Q: How does a small helical binder hold a surface where acidic side chains lie among aromatic and aliphatic ones? The target is a DUF4411 family protein from Alphaproteobacteria.

Target: MLYLLDADTVITADRDQYPLRRFGLFWDWLHYQAQRDVVKIPWEQFDEVVSGKGEIVDWLNDGEIKKALVLDEEPRADIVSRVVVQAYGDLNDVELELVGRDPFLIGYACADLGNRSVVTYEKSAPGQKRGKRKVPDACNIVGVPSLNLFKLIDALDFTTDWRRP

Starting binder: DSEKYEELEEEIYELFEELAGDNPEAKAYLRLFLAFLRGRMGGDVEFMASLARFLRDFADNSDPDDEDAVWEFNRKMRRFYREYLQ

Computed backbone of the complex, before any changes:
């Protein structure tokens, strides 16, 4: 299973849960999982994170981290367009700007359906439709599993002594 | 400047529509990608001018009957965009 991180998961992890200055073991573990091709961030979501602020931007721009963590795969345009149409609808330009980079994230998961999952902190909100549809609800429509970082950590069994031989 | 930006934007839309042809999947993808670029690069006249030049060069060297042209365009366009931001 390859887990694809959205931008907000990485930003929130640094801001609220595992600040880089205090929890280097978590970020070293995340790097390790990236080197194993278990966790990646798609380039579009990487670009969103590094266009912001904070130590997370410097960490992700480090050559070894970026090489390991960023998914170096071209999006399949036929799949991304199908995600837009099926998961969101026939959106106008304003609605397309609102969904932003999410169809790329979901499209990468659809490119290897059954073997890829989306990691997001967005919460299901079934009453929100079209451009406002949340990532978990869009994923459900196209048959992509989604989970949050707490569920990812549980699935990958992160502990503070994960380097133990 | 405002007039130049609008002229470039219109030219970019025309080139995207030409590349998409009657393929609805190609059209949806190019509209999504352009909306993404507008959100990221909106108001940057120099970027829009460089993009229009890139699109003119691609259109001049492309076979309009090649169904794969829009996907090759997408790959080159993503590379152009990523390099501009570096």
């Amino acid at each position: 299973m390859l887990y694809l991180l959205d931008a907000d998961t990485v930003i929130t992890a640094d801001r609220d849960q595992y600040p880089l200055r205090r929890f280097g073991l978590f970020w070293d573990w995340l790097h390790y999982q990236a080197q194993r091709d278990v966790v990646k961030i798609p380039w579009e979501q990487f670009d969103e994170v590094v266009s912001g602020k904070g130590e997370i931007v410097d960490w992700l721009n480090d050559g070894e981290i970026k090489k390991a963590l960023v998914l170096d795969e071209e999006p399949r345009a036929d799949i991304v367009s199908r995600v837009v149409v099926q998961a969101y609808g026939d959106l106008n330009d304003v609605e397309l700007e609102l969904v932003g980079r999410d169809p790329f994230l979901i499209g990468y998961a659809c490119a290897d359906l059954g073997n890829r999952s989306v990691v997001t902190y967005e919460k299901s909100a079934p009453g929100q439709k079209r451009g406002k549809r949340k990532v978990p609800d869009a994923c459900n429509i196209v048959g992509v599993p989604s989970l949050n970082l707490f569920k990812l950590i549980d699935a990958l069994d992160f502990t503070t002594d994960w380097r133990r031989p | 400047d405002s007039e130049k930006y609008e002229e470039l934007e219109e030219e970019i839309y025309e080139l995207f529509e030409e590349l998409a042809g009657d393929n609805p999947e190609a059209k949806a993808y190019l509209r999504l990608f352009l909306a993404f670029l507008r959100g990221r690069m909106g108001g940057d006249v120099e970027f829009m001018a460089s993009l229009a030049r890139f699109l003119r060069d691609f259109a001049d060297n492309s076979d309009p009957d090649d169904e794969d042209a829009v996907w090759e365009f997408n790959r080159k366009m993503r590379r152009f965009y990523r390099e501009y931001l570096q």

A: It has to cover the greasy parts without stranding the charges. The starting binder has no reliably predicted docking position. Every structure and effect here is computed rather than measured.

Q: What does Phe36Tyr, in the binder's second helix, do to binding?

A: Predicted binding becomes stronger, and this becomes the working design. A defined pose appears, with Tyr36 lying against target Arg101 and hydrogen bonding to target Asp47. The added hydroxyl plausibly helps settle the binder in place.

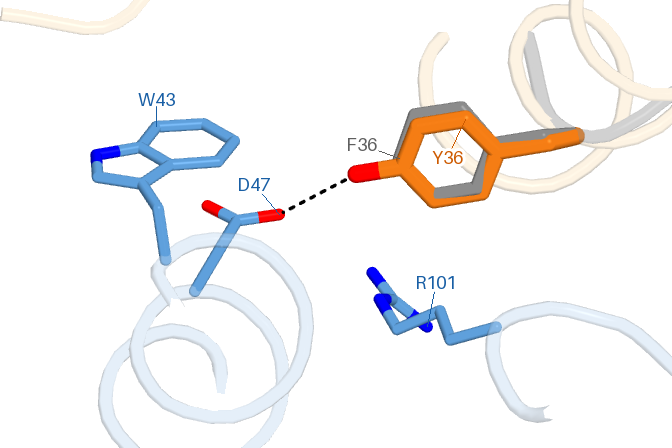
Phe36Tyr near target Trp43, Asp47 and Arg101, with the old side chain gray, the new one orange and target residues blue. Each close-up shows one of several predicted models, with close polar atoms joined by dashes; a bond that most other predictions lack is treated as absent in the text.

Q: Should Arg82Trp, in the fourth helix, bind worse than the working design?

A: Yes, it is predicted to be worse and is dropped. Arg82 rests against target Trp43, but with tryptophan no dependable pose remains. A rigid ring may suit this acidic neighborhood less than a flexible cation.

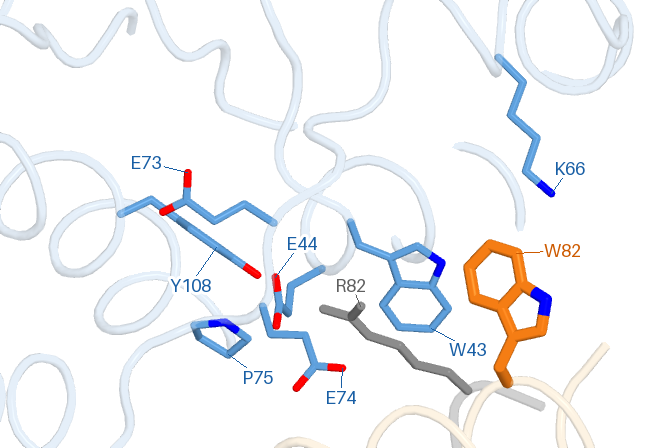
Arg82Trp, laid onto the earlier pose, near target Trp43, Glu44, Glu73 and Tyr108.

Q: Would Tyr81His + Leu85Gln, also in the fourth helix, strengthen the grip?

A: No, the predicted grip weakens greatly, so neither stays. Both original residues cover target Trp43, and Tyr81 hydrogen bonds to target Asp47. The pose becomes uncertain, perhaps because polar replacements cover the indole poorly, but their effects cannot be separated.

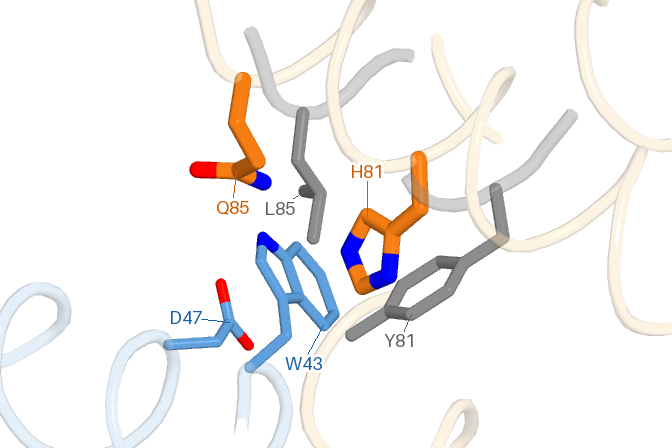
Tyr81His + Leu85Gln near target Trp43 and Asp47.

Q: What follows from Arg40Gln, in the second helix?

A: Predicted binding becomes much weaker, and Arg40 stays. It forms a salt bridge with target Asp47 while sitting near the like-charged target Arg101. Neutral glutamine leaves no reliable pose, suggesting that the bridge outweighs the repulsion.

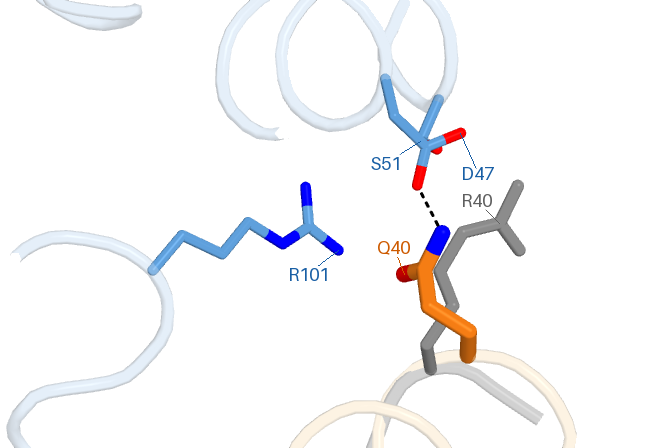
Arg40Gln near target Asp47, Ser51 and Arg101.

Q: Is neighboring Gly39Lys expected to bind worse?

A: No, it should bind far better, and it joins the working design. Glycine has no consistent contact, and lysine only grazes target Glu97, but binder Leu32 and Phe33 now meet target Val84 and Phe104, respectively. Replacing glycine may steady the helix, and a positive charge may suit the acidic surface.

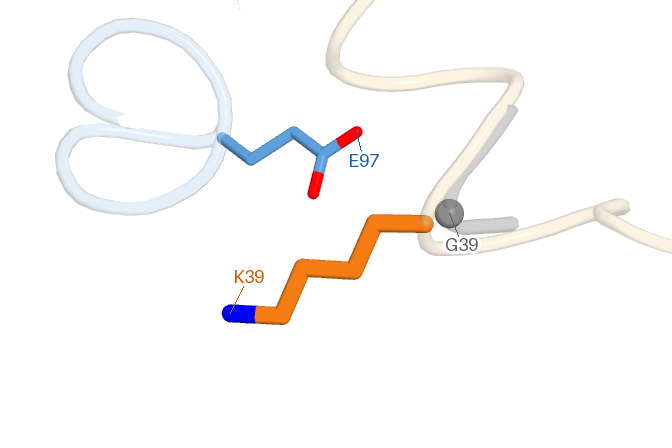
Gly39Lys near target Glu97.

Q: Would Tyr29Phe, earlier in that helix, tighten the hold?

A: No, the modelled hold is far weaker, so Tyr29 stays. It nestles against target Ala77, Val80 and Phe104, and without its hydroxyl the binder has no trustworthy placement. That packing alone does not explain why the hydroxyl matters.

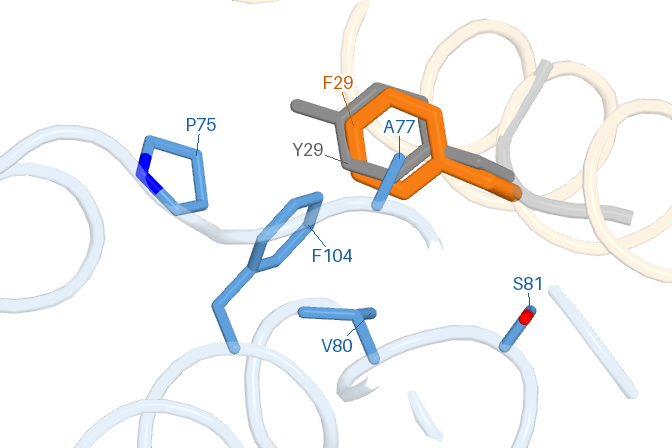
Tyr29Phe near target Ala77, Val80 and Phe104.

Q: How does Arg78Ile + Arg82Glu, in the fourth helix, affect binding?

A: Predicted binding falls sharply, and the pair is discarded. Binder Arg78 forms salt bridges with the target's Glu44 and Glu74, touches its Pro75 and hydrogen bonds to its Tyr108, while Arg82 leans on its Trp43. The candidate has no settled pose. Removing two cations and adding an acid beside these glutamates is probably unfavorable.

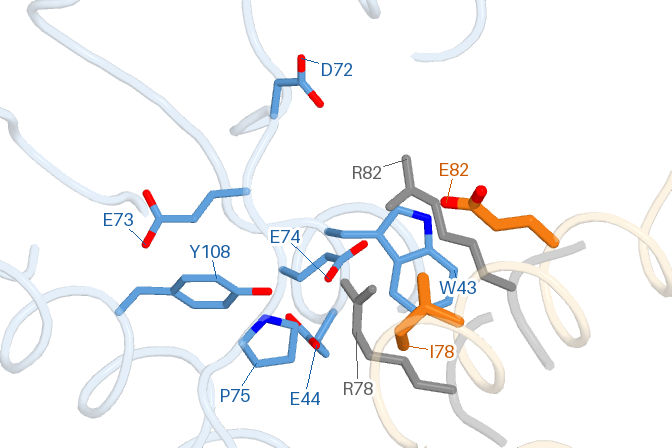
Arg78Ile + Arg82Glu near target Trp43, Glu44, Glu74, Pro75 and Tyr108.

Q: Should Glu25Asp + Ala28Val, in the second helix, do worse?

A: No, it is predicted to bind better, and both are carried forward. Position 25 keeps its backbone hydrogen bond to target Ser81. Ala28 touches only that serine, whereas valine also reaches target Val84 and Val85. Binder Tyr36 adds contacts with target Glu44 and Phe104, while Leu32 leaves target Val84. Fuller hydrophobic coverage is a plausible cause, though neither mutation is isolated.

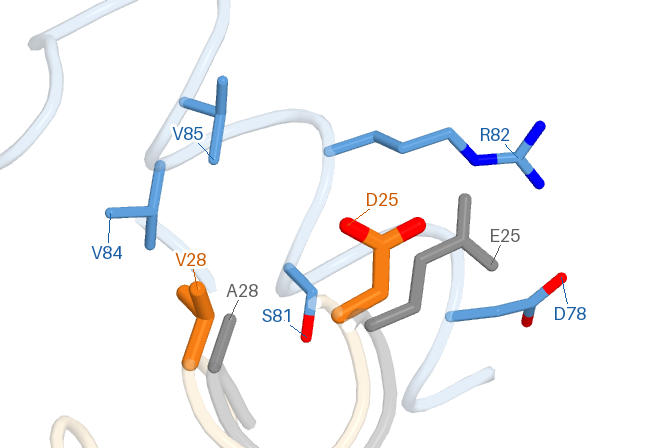
Glu25Asp + Ala28Val near target Ser81, Val84 and Val85.

Q: Would Tyr29Phe + Trp71Ala, spanning the second and fourth helices, improve the grip?

A: No, the computed grip is far weaker, and both are dropped. Phe29 retains the tyrosine's packing and adds target Pro75, but loses a backbone hydrogen bond to target Ser81. Trp71 covers target Ala77 and Asp78, which alanine no longer reaches steadily. Either mutation could contribute.

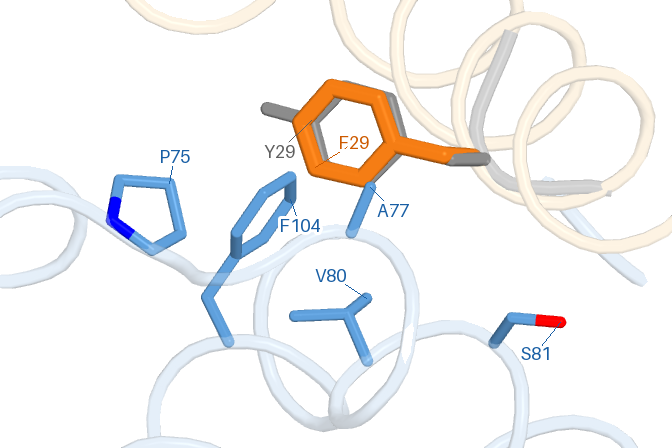
Tyr29Phe near target Pro75, Ala77, Val80, Ser81 and Phe104.

Q: What does Tyr29Phe alone do to this working design?

A: Predicted binding is again much weaker, so it is rejected. The ring makes the same contacts as in the preceding candidate and again lacks the bond to target Ser81. Binder Asp25 rearranges its contacts, and Tyr36 loses target Glu44 and Phe104. Removing the hydroxyl is damaging even with Trp71 present.

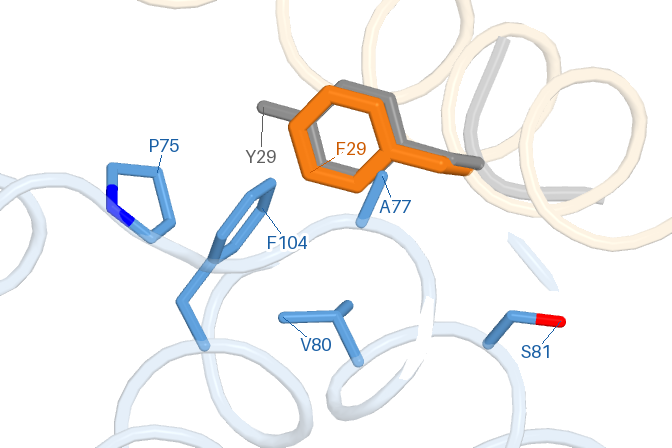
Tyr29Phe near target Pro75, Ala77, Val80, Ser81 and Phe104.

Q: Is Arg78Leu + Tyr81Asn, in the fourth helix, likely to bind worse?

A: No, it should bind better, and it becomes the working design. Leu78 lies against target Glu74 and Pro75. Binder Arg82 takes over Arg78's salt bridge to target Glu44 and hydrogen bond to target Tyr108, and also bonds to the backbone of target Glu73. Asn81 gives up the tyrosine's contacts with target Trp43 and Asp47, and binder Tyr36 loses target Glu44, Asp47 and Phe104. One well-placed arginine seems sufficient here, though the credit belongs to the pair.

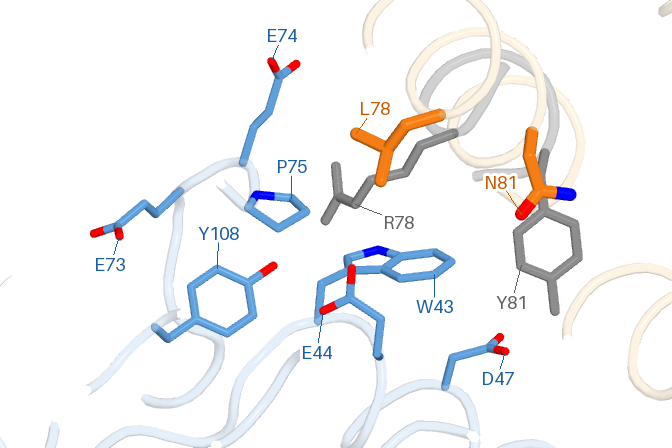
Arg78Leu + Tyr81Asn near target Trp43, Glu44, Asp47, Glu74, Pro75 and Tyr108.

Q: Would Arg75Lys, in the same helix, strengthen the hold?

A: No, the predicted hold weakens, so Arg75 stays. Arginine has no persistent partner, whereas lysine touches target Glu74 and binder Asp25 gains contact with target Ser81. These additions do not explain the decline.

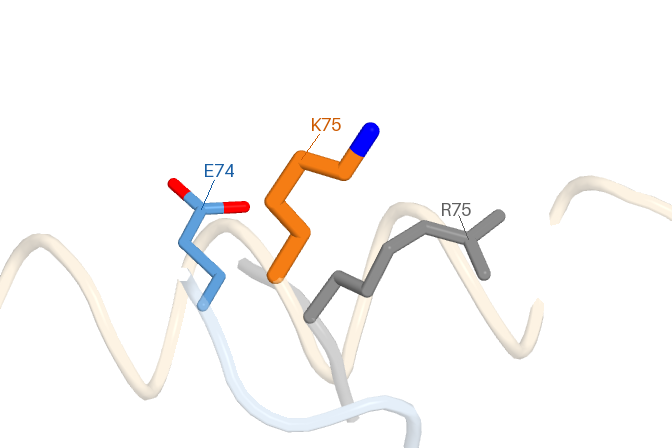
Arg75Lys near target Glu74.

Q: What is the consequence of Leu78Met?

A: Predicted binding is about unchanged, and leucine is retained. Both side chains rest on target Glu74 and Pro75, so either flexible or branched hydrophobic bulk appears to serve.

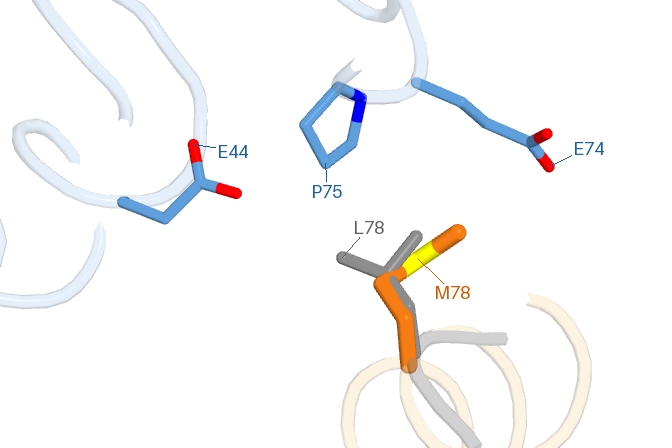
Leu78Met near target Glu44, Glu74 and Pro75.

Q: Should Tyr29Phe + Leu85Arg bind worse than the working design?

A: Yes, far worse in the prediction, and neither is kept. Phe29 has the same packing partners as tyrosine. Arg85 still covers target Trp43 and adds a salt bridge to target Asp47, which binder Tyr36 also regains. However, binder Phe33 loses target Phe104, and binder Leu78 and Arg79 lose packing against target Glu74. Since Tyr29Phe is harmful alone in earlier designs, Arg85's own effect remains unknown.

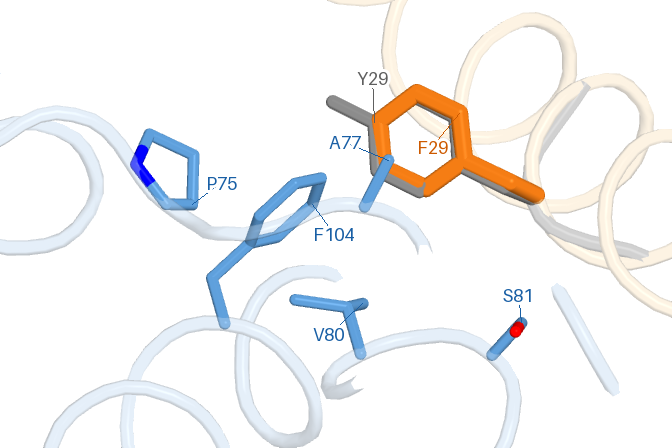
Tyr29Phe near target Ala77, Val80 and Phe104.

Q: Would Tyr13Arg + Leu78Met firm up the grip?

A: No, the modelled grip weakens greatly, and the pair is set aside. Position 13, in the first helix, has no regular target contact with either residue. Met78 touches target Pro75 but not Glu74, and binder Phe33 loses target Phe104. Because Leu78Met alone changes little, suspicion falls on Tyr13Arg, perhaps through the binder's own fold.

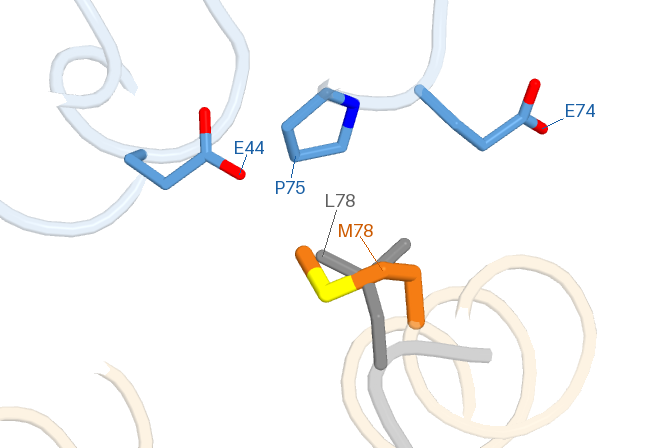
Leu78Met near target Glu44, Glu74 and Pro75.

Q: What does Asn74Val, in the fourth helix, do to binding?

A: Predicted binding becomes much weaker, so asparagine stays. Both residues merely brush target Ala77, and binder Asp25 even gains contact with target Ser81 and a salt bridge to target Arg82. The contacts leave this loss unexplained.

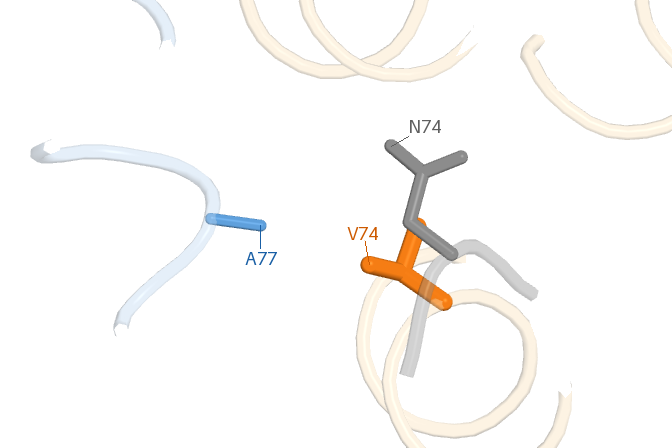
Asn74Val near target Ala77.

Q: Which design is best overall?

A: The one carrying Glu25Asp + Ala28Val + Phe36Tyr + Gly39Lys + Arg78Leu + Tyr81Asn. It has a confidently modelled interface and is predicted to bind far better than the start.

Final binder: DSEKYEELEEEIYELFEELAGDNPDAKVYLRLFLAYLRKRMGGDVEFMASLARFLRDFADNSDPDDEDAVWEFNRKMLRFNREYLQ

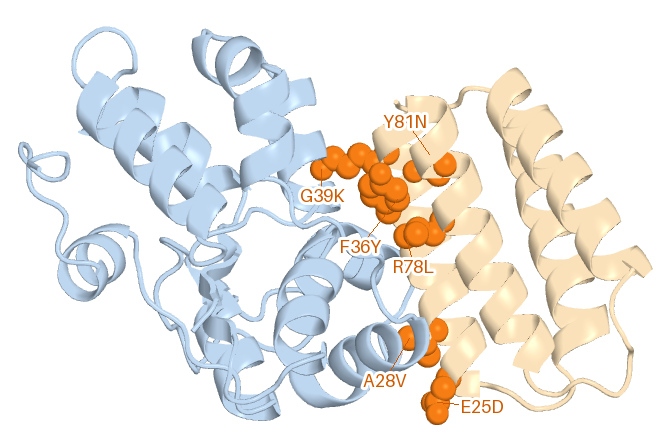
The final complex, with the target pale blue, the binder pale orange and side chains that differ from the start as orange spheres.

Q: What does this target want from a binder?

A: The predictions favor nonpolar coverage from the second helix: Val28 on target Val84 and Val85, Tyr29 on target Ala77, Val80 and Phe104, and Leu32, Phe33 and Ala35 across the target's patch around Leu96 and Phe104. They prefer tyrosine to phenylalanine at binder position 36 and lysine to glycine at 39. From the fourth helix, Trp71 covers target Ala77, leucine or methionine at 78 covers target Pro75, and Leu85 covers target Trp43.

Binder arginines meet the target's acids: Arg31 with Asp93, Arg40 with Asp47, Arg79 with Glu74 and Arg82 with Glu44, although only positions 40 and 82 are probed by mutation. The predictions argue against removing Tyr29's hydroxyl, neutralizing Arg40, putting tryptophan at 82 or stripping both cations from 78 and 82. They also discourage treating binder residues with little target contact, such as Asn74 and Arg75, as free to change.